A minibinder against a NifU N-terminal domain protein

The starting design is a minibinder of 65 residues that sets its β strands against helices and loops of its target, the NIF system FeS cluster assembly NifU N-terminal domain-containing protein from unclassified Desulfobacterales. All structures and outcomes here are computed predictions, untested by experiment.

Target sequence: MATEVIERWLRPRNRGVIPGANGLGKVTGPCGDTIEIYLRIRNDRIEQAGYLTNGCPNSAACASMGAELAQGKSLSEAYDLTHEDIVSSFSDLPKDEQHCAKLTIVTLRQAIDGYFRTEKRKRPDDALSSNRTA

Starting design: QYYYLPFLVPPDKYDGTYDLEDEYGPLTVTVKGDTATVDDKNGKYTVPVYKVDNRMLVLIIPEEN

The two are predicted to dock like this:
Amino acid sequence: MATEVIERWLRPRNRGVIPGANGLGKVTGPCGDTIEIYLRIRNDRIEQAGYLTNGCPNSAACASMGAELAQGKSLSEAYDLTHEDIVSSFSDLPKDEQHCAKLTIVTLRQAIDGYFRTEKRKRPDDALSSNRTA
Amino acid sequence: QYYYLPFLVPPDKYDGTYDLEDEYGPLTVTVKGDTATVDDKNGKYTVPVYKVDNRMLVLIIPEEN
Repeated sequence: MATEVIERWLRPRNRGVIPGANGLGKVTGPCGDTIEIYLRIRNDRIEQAGYLTNGCPNSAACASMGAELAQGKSLSEAYDLTHEDIVSSFSDLPKDEQHCAKLTIVTLRQAIDGYFRTEKRKRPDDALSSNRTA
Repeated sequence: QYYYLPFLVPPDKYDGTYDLEDEYGPLTVTVKGDTATVDDKNGKYTVPVYKVDNRMLVLIIPEEN
């Protein structure tokens, strides 16, 4: 297991639910690991990304890296991310552990798909209800 | 109500035919301008296309019923 995987597992980046998230993915892989990815998307850009997982250290490290790579990207840039982008972010991720990177990407794309399915860009603005609390 | 299906396209080259798959199965999409012809298990129909940026389009598909 790569040193960077262990470090990221012990000191996770981008871990947690994102307040105001409007994109959600949750996928369980064949190994039983579940990755959740939360996106707050504004102006077709991922403002903040977070993850939760019940998986092994490799799943946690991959999900953390996937969320970090996605944060700040446009939707097209994030949708174009691959498991290879995650794998290449670690100096020595074994080939038989790359399924965690694939699970992360599937989950990220599901979160983006979910944003479009429930939060269309030009959806009529019901912000009147939301603005009343400000 | 509407179903929004995003997909990547070659940069700045949107018109064309794309073989896609969503949760309902495979579909063939032919983009021309701001519309697309969708051919799926339900037949052939034309929908609006929304451009997210130079690399991503979204089909705006009306849901049946």

The target's F116 is surrounded by Y4 and P6 of the binder's first strand, V52 of its fifth, and M56 and V58 of its sixth. Binder Y4 also reaches target K120, V52 meets target D44, and M56 rests on target L75, S76 and Y79, while L8 covers target S76, Y79 and D80. Among the polar contacts, binder D53 hydrogen bonds to target S76, and the binder's loop residues R55 and E23 form salt bridges with target D80 and R117, respectively. Each variant alters the best binder so far, called the incumbent, and is judged against it.

The first variant changes D to G at position 12 and Y to W at position 50, and the model says the interface is about as strong as before. Loop position 12 makes no lasting contact in either form. On the fifth strand, Y50 only grazes target D44, whereas the larger tryptophan lies against target E119. The pose shifts and binder Y4 gains target R117, but without net benefit, so the starting design stays.

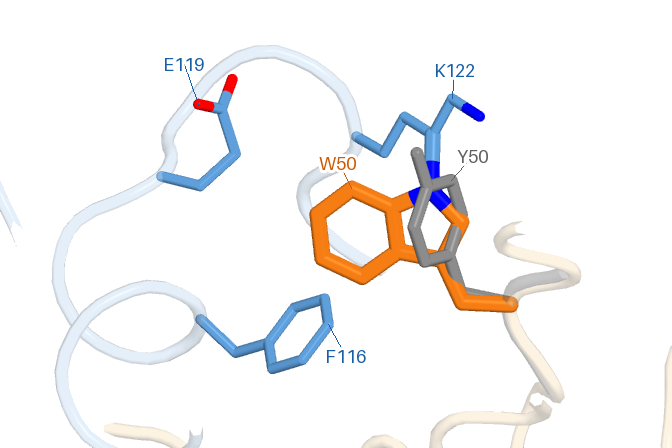
Y to W at position 50 near target F116, E119 and K122, with the old binder laid onto the new pose, the old side chain gray, the new one orange and target residues blue. Throughout, dashed lines are the polar contacts of just the one model drawn; the discussion ignores those that don't recur across predictions.

The short version for Y to W at position 3, P to Y at position 6 and D to E at position 22: likely much worse binding. No reliable pose emerges. Binder Y3 and D22 only brush target R117, while P6 sits on target F116. A bulky ring may not fit where the compact proline does, though the substitutions cannot be separated.

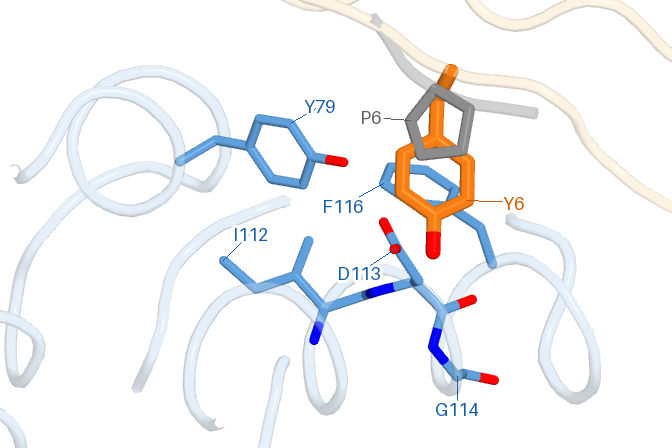
P to Y at position 6, laid onto the earlier pose near target Y79, D113 and F116.

P to I at position 6 with K to Y at position 51: a far worse binder in prediction. The complex is again uncertain. Binder K51, on the fifth strand, has no regular partner, so suspicion falls on replacing the proline beside target F116. Isoleucine is hydrophobic too, but lacks the ring that restrains the backbone.

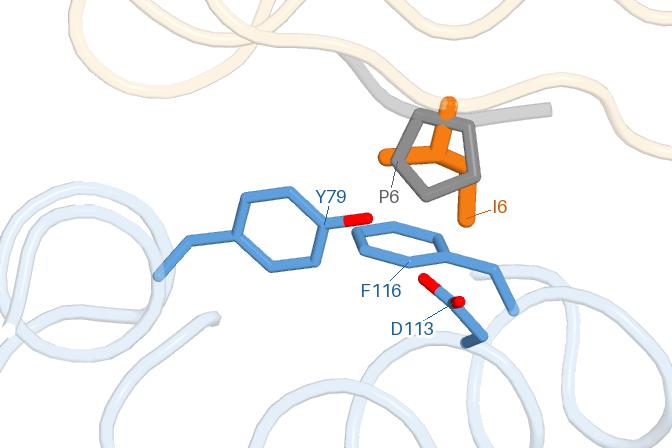
P to I at position 6, laid onto the earlier pose near target Y79, D113 and F116.

With K to S at position 13, the model says the interface weakens greatly. It cannot place the binder with confidence, although this loop lysine has no lasting contact with the target. The contacts do not explain the loss.

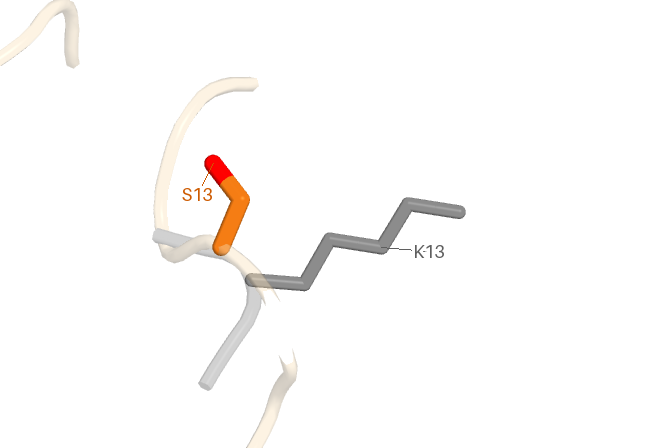
K to S at position 13, laid onto the earlier pose, with no target residue close enough to draw.

For D to A at position 15 and E to D at position 23, the short version is likely little change. Loop position 15 stays free of the target. Aspartate is one methylene shorter than glutamate, and the salt bridge from position 23 to target R117 disappears as the pose shifts. That bridge appears dispensable, but the variant offers no gain and is set aside.

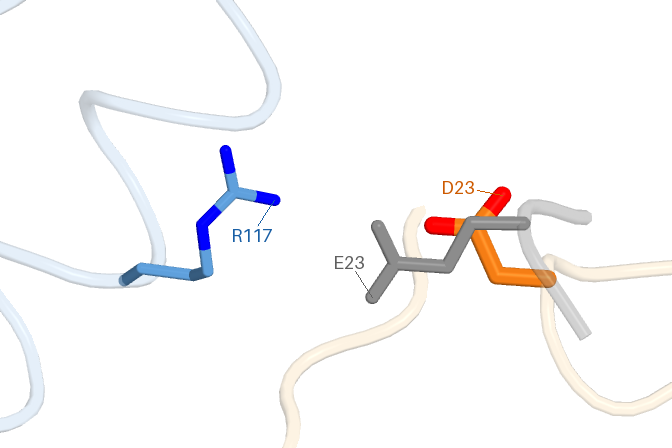
E to D at position 23 beside target R117.

Y to H at position 4: a better binder, as modelled. Histidine keeps the tyrosine's contacts with target F116 and K120 and, in a shifted pose, adds target R121 and hydrogen bonds to the backbone of K120 and K122. The smaller ring, whose nitrogens can donate or accept hydrogen bonds, seems to suit this target loop. The variant becomes the incumbent.

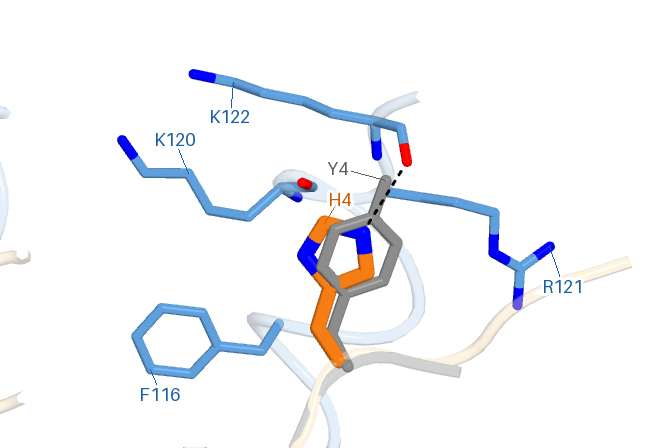
Y to H at position 4 near target F116, K120, R121 and K122, with the old binder laid onto the new pose.

Given P to E at position 48 and E to D at position 63, the model says the interface strengthens. Yet the pose shifts and contacts are lost: position 48, on the fifth strand, leaves target P124, position 63 no longer grazes target R117, and binder P6 parts from target D113. A glutamate may suit the positive charge of the target loop from K120 to R123, but no direct contact accounts for the gain. Both substitutions are carried forward with H4.

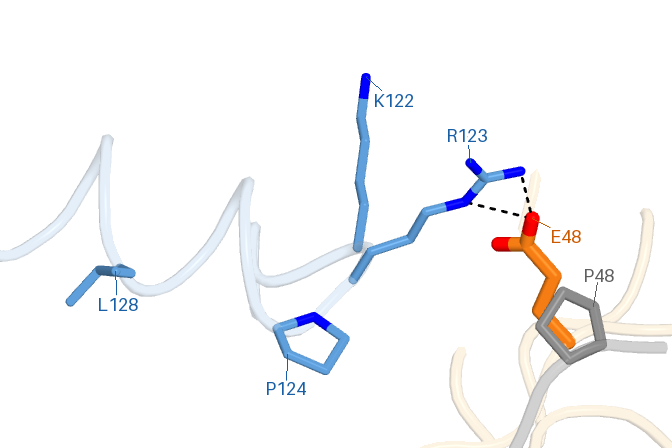
P to E at position 48 near target K122, R123, P124 and L128.

The short version for Y to W at position 50 with R to Y at position 55: likely much worse binding. The variant has no dependable pose. In the incumbent, Y50 leans on target R121 and R55 pairs with target D80. Neutral tyrosine cannot replace that salt bridge, although the tryptophan may share the blame.

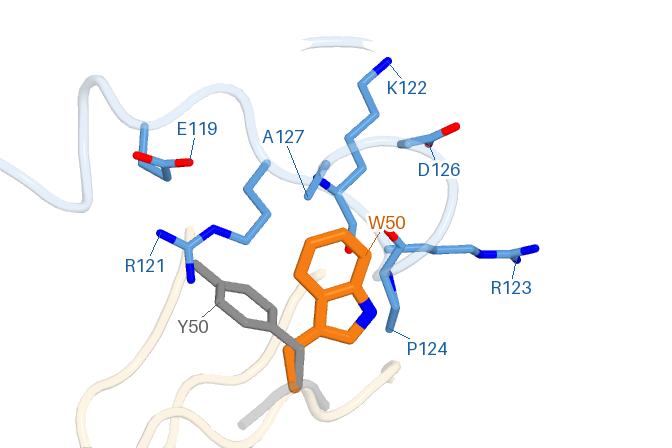
Y to W at position 50, laid onto the earlier pose near target E119 and R121 to P124.

H to M at position 4: a worse binder by prediction. In the current incumbent, the histidine's only steady partner is target F116. Methionine keeps it and reaches target R121 and R123 as the pose shifts, so the contacts give no clear reason for the decline. Touching more residues need not mean fitting better.

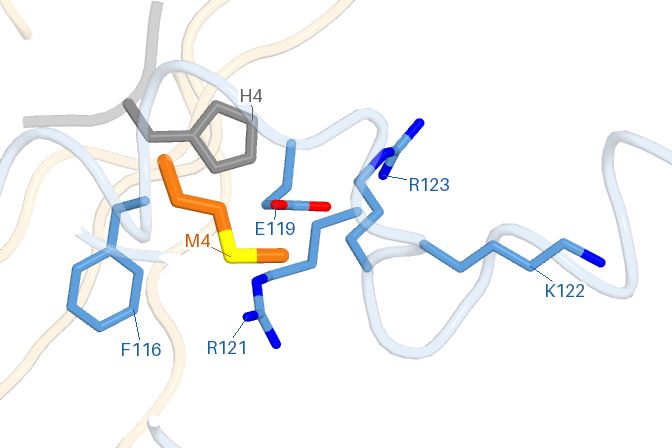
H to M at position 4 near target F116, R121 and R123.

For Y to W at position 50 alone, the model says the interface is much weaker. The ring trades target R121 for K122. In this setting the larger indole may be unable to settle against the arginine as tyrosine does.

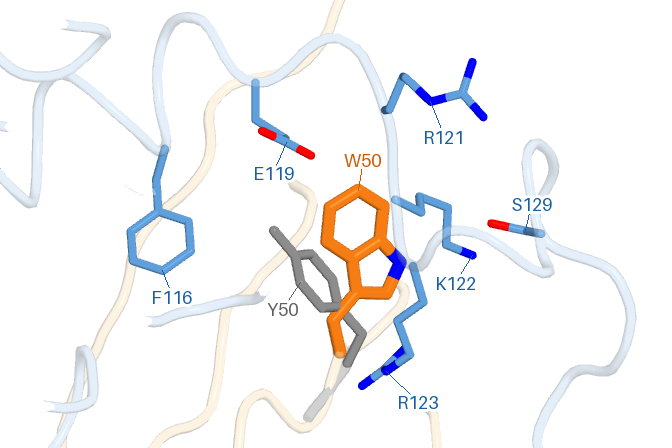
Y to W at position 50 near target F116, R121, K122 and R123.

Changing D to G at position 12, K to S at position 13 and Y to W at position 50 means, in short, likely far worse binding. The pose shifts, the two loop positions stay unengaged, and position 50 again exchanges target R121 for K122. The serine and tryptophan have each been unfavorable alone, and glycine does not rescue them.

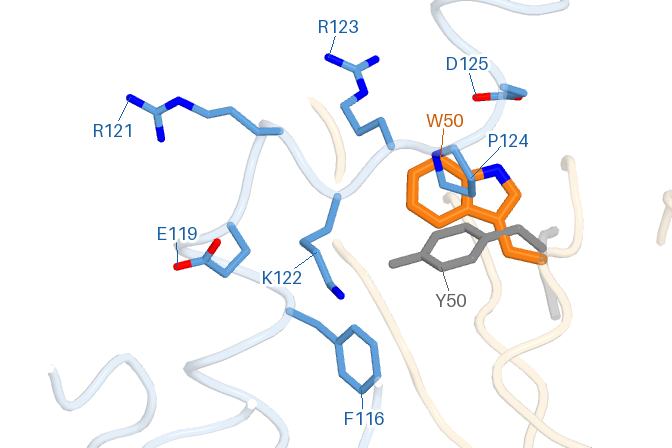
Y to W at position 50 beside target F116, E119 and R121 to D125.

K to S at position 13, now alone on this incumbent: a far worse predicted binder. As before, no trustworthy pose results. The lysine may matter to the binder's own loop shape or charge balance, since it has no steady target contact to lose.

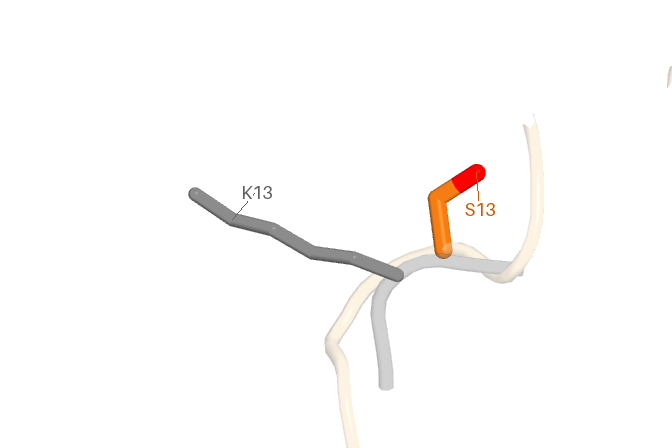
K to S at position 13, overlaid on the earlier pose, with no target residue within drawing range.

With Y to D at position 3, E to D at position 48 and R to Y at position 55, the model says the interface weakens sharply. The binder's placement becomes uncertain. Its Y3 only skims target R117 and E48 has no fixed partner, leaving the bridge from R55 to target D80 as the clearest loss. Aspartate is also a poor strand former, which could matter at both other positions.

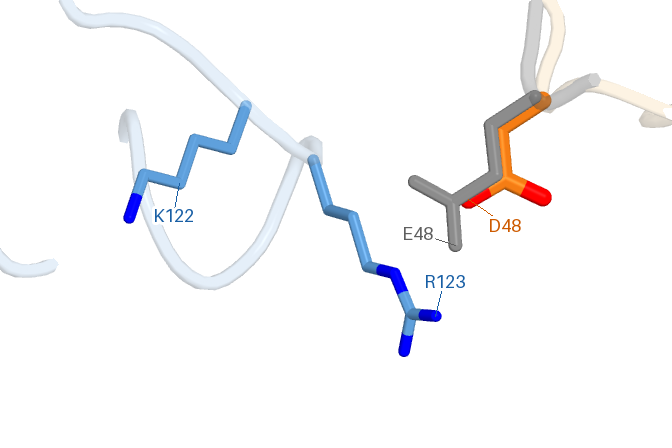
E to D at position 48, laid onto the earlier pose near target K122 and R123.

The short version for D to S at position 53: likely much worse binding. On the fifth strand, the aspartate hydrogen bonds to target S76, and without it no convincing pose is found. Serine can also form hydrogen bonds, but probably lacks the reach or charge needed here.

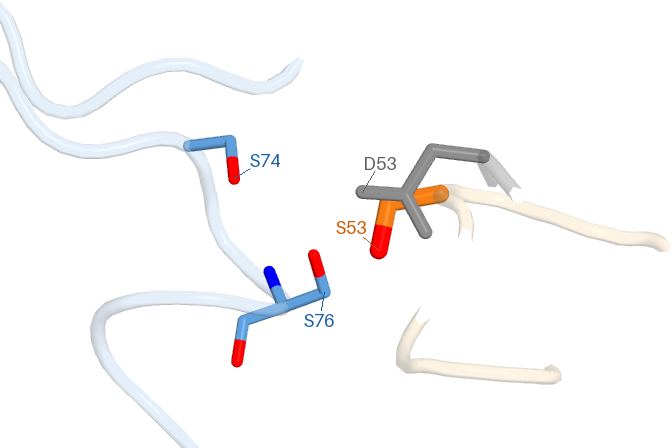
D to S at position 53, laid onto the earlier pose near target S74 and S76.

H to M at position 4, L to R at position 5 and Y to W at position 50: a far better binder in the model. In a shifted pose, M4 lies against target F116, E119 and R121, and its backbone hydrogen bonds to that of F116. Where Y50 meets only target R121, W50 spreads along R121, K122, R123 and P124, a stretch whose long side chains and proline ring can suit a broad indole. Binder Y2 now rests on target K120 and makes hydrogen bonds involving backbone with K120 and R121.

Binder R5 merely grazes target Y79, where L5 has no lasting contact. Since the methionine and tryptophan each do harm alone, the substitutions appear to cooperate, but whether the arginine enables the new fit or the other two simply need each other is unresolved. All three pass into the new incumbent.

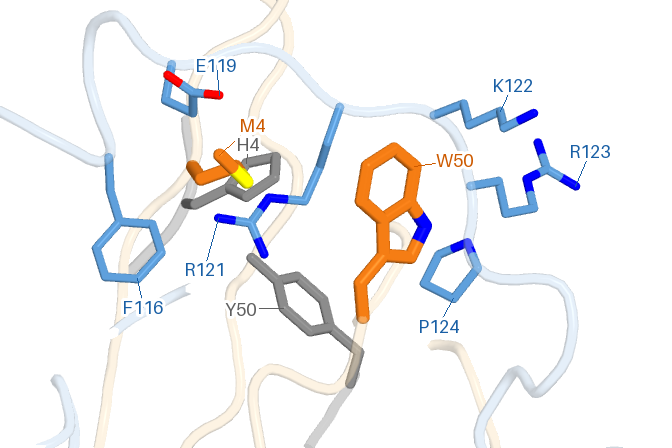
H to M at position 4 and Y to W at position 50 near target F116, E119 and R121 to P124.

For L to F at position 57, the model says the interface is greatly weakened. This sixth-strand position loses its faint touch on target L128, and the pose shifts. Binder M4 gains target R117, W50 gains target F116 and E48 bridges to target K120, but Y2 loses its hydrogen bonds and Y3 leaves target R117. The bulkier ring may act indirectly, by unseating the first strand.

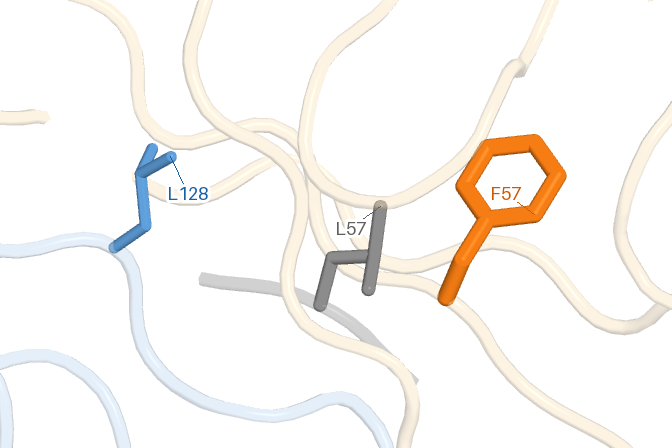
L to F at position 57 beside target L128.

For V to I at position 52, D to S at position 53 and L to I at position 57, the short version is likely far worse binding. No pose is secure. Losing the aspartate that bonds to target S76 may be enough, as it is earlier. That leaves the isoleucines unjudged, one replacing a valine against target D44 and F116, the other a leucine near target L128.

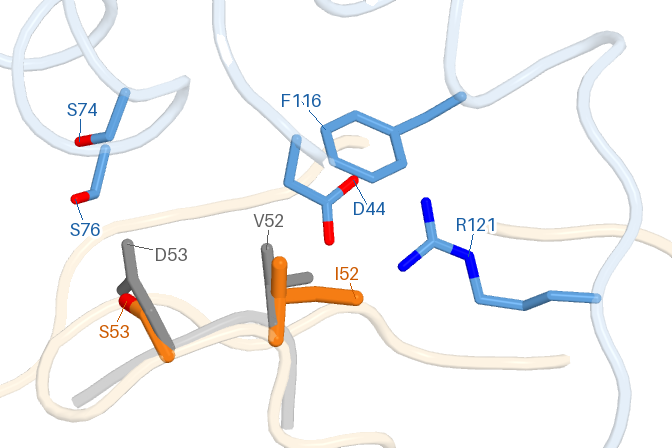
V to I at position 52 and D to S at position 53, laid onto the earlier pose near target D44, S76 and F116.

M to Y at position 4: a much worse binder, as computed. The restored tyrosine meets target F116 and R117, but gives up target E119, R121 and the backbone bond to F116. The pose shifts, and binder Y2 loses its hold on target K120 and R121. Flexible methionine seems to permit a close approach that the rigid ring does not.

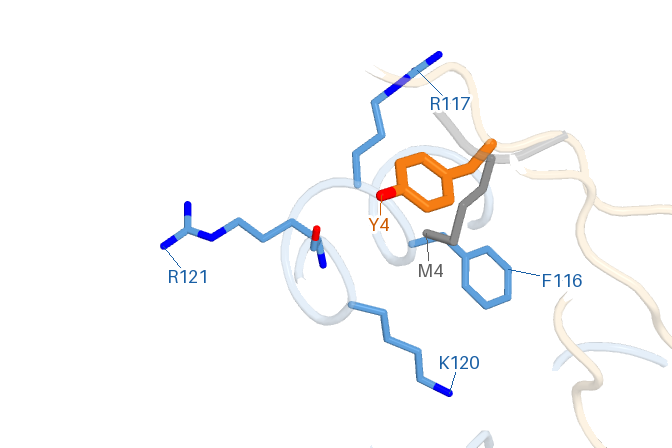
M to Y at position 4 near target F116, R117, K120 and R121, with the old binder laid onto the new pose.

With D to E at position 12 and R to N at position 55, the model says the interface weakens severely. Position 12 remains unengaged, while the short, neutral asparagine loses both the packing and the salt bridge with target D80. The binder adopts a different pose, suggesting that R55 helps to orient it.

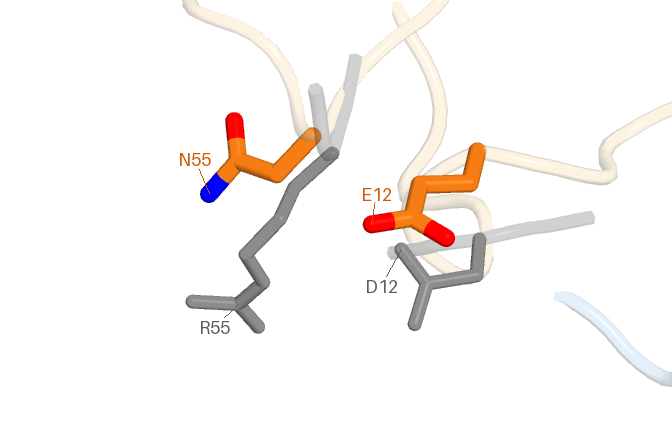
R to N at position 55 and D to E at position 12, with the old binder laid onto the new pose and no target residue close enough to draw.

The best design overall carries Y to M at position 4, L to R at position 5, P to E at position 48, Y to W at position 50 and E to D at position 63. It is predicted to bind far better than the start. In its confidently modelled interface, E48 forms a salt bridge with target R123, and binder Y14 and K51 rest on target L128.

Final design: QYYMRPFLVPPDKYDGTYDLEDEYGPLTVTVKGDTATVDDKNGKYTVEVWKVDNRMLVLIIPDEN

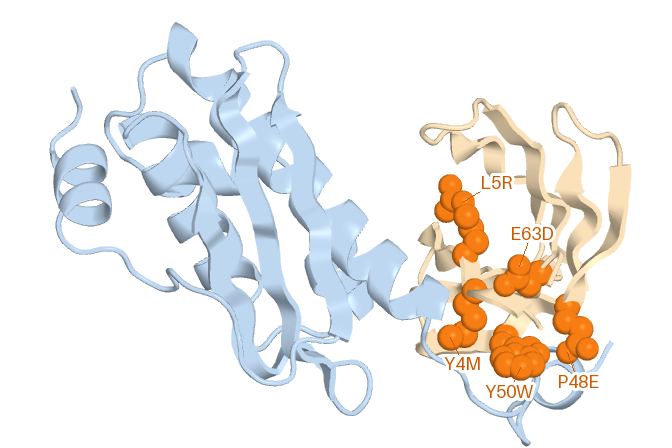
The whole final complex, with the target pale blue, the binder pale orange and side chains that differ from the start as orange spheres.

The predictions favor a binder that covers target F116 and Y79 with compact or flexible hydrophobic side chains, here M4, P6, L8, V52, M56 and V58. Beside these they favor aspartate at position 53 for target S76 and arginine at position 55 for target D80. The target's basic loop is best met by Y2, an acidic residue at position 48 and tryptophan at position 50, with M4 and W50 paying off only when introduced together with R5. They argue against shortening D53, removing the charge of R55 or returning tyrosine to position 4, and more tentatively against replacing P6. They also disfavor serine at position 13 and phenylalanine at position 57, although those positions have little or no contact with the target.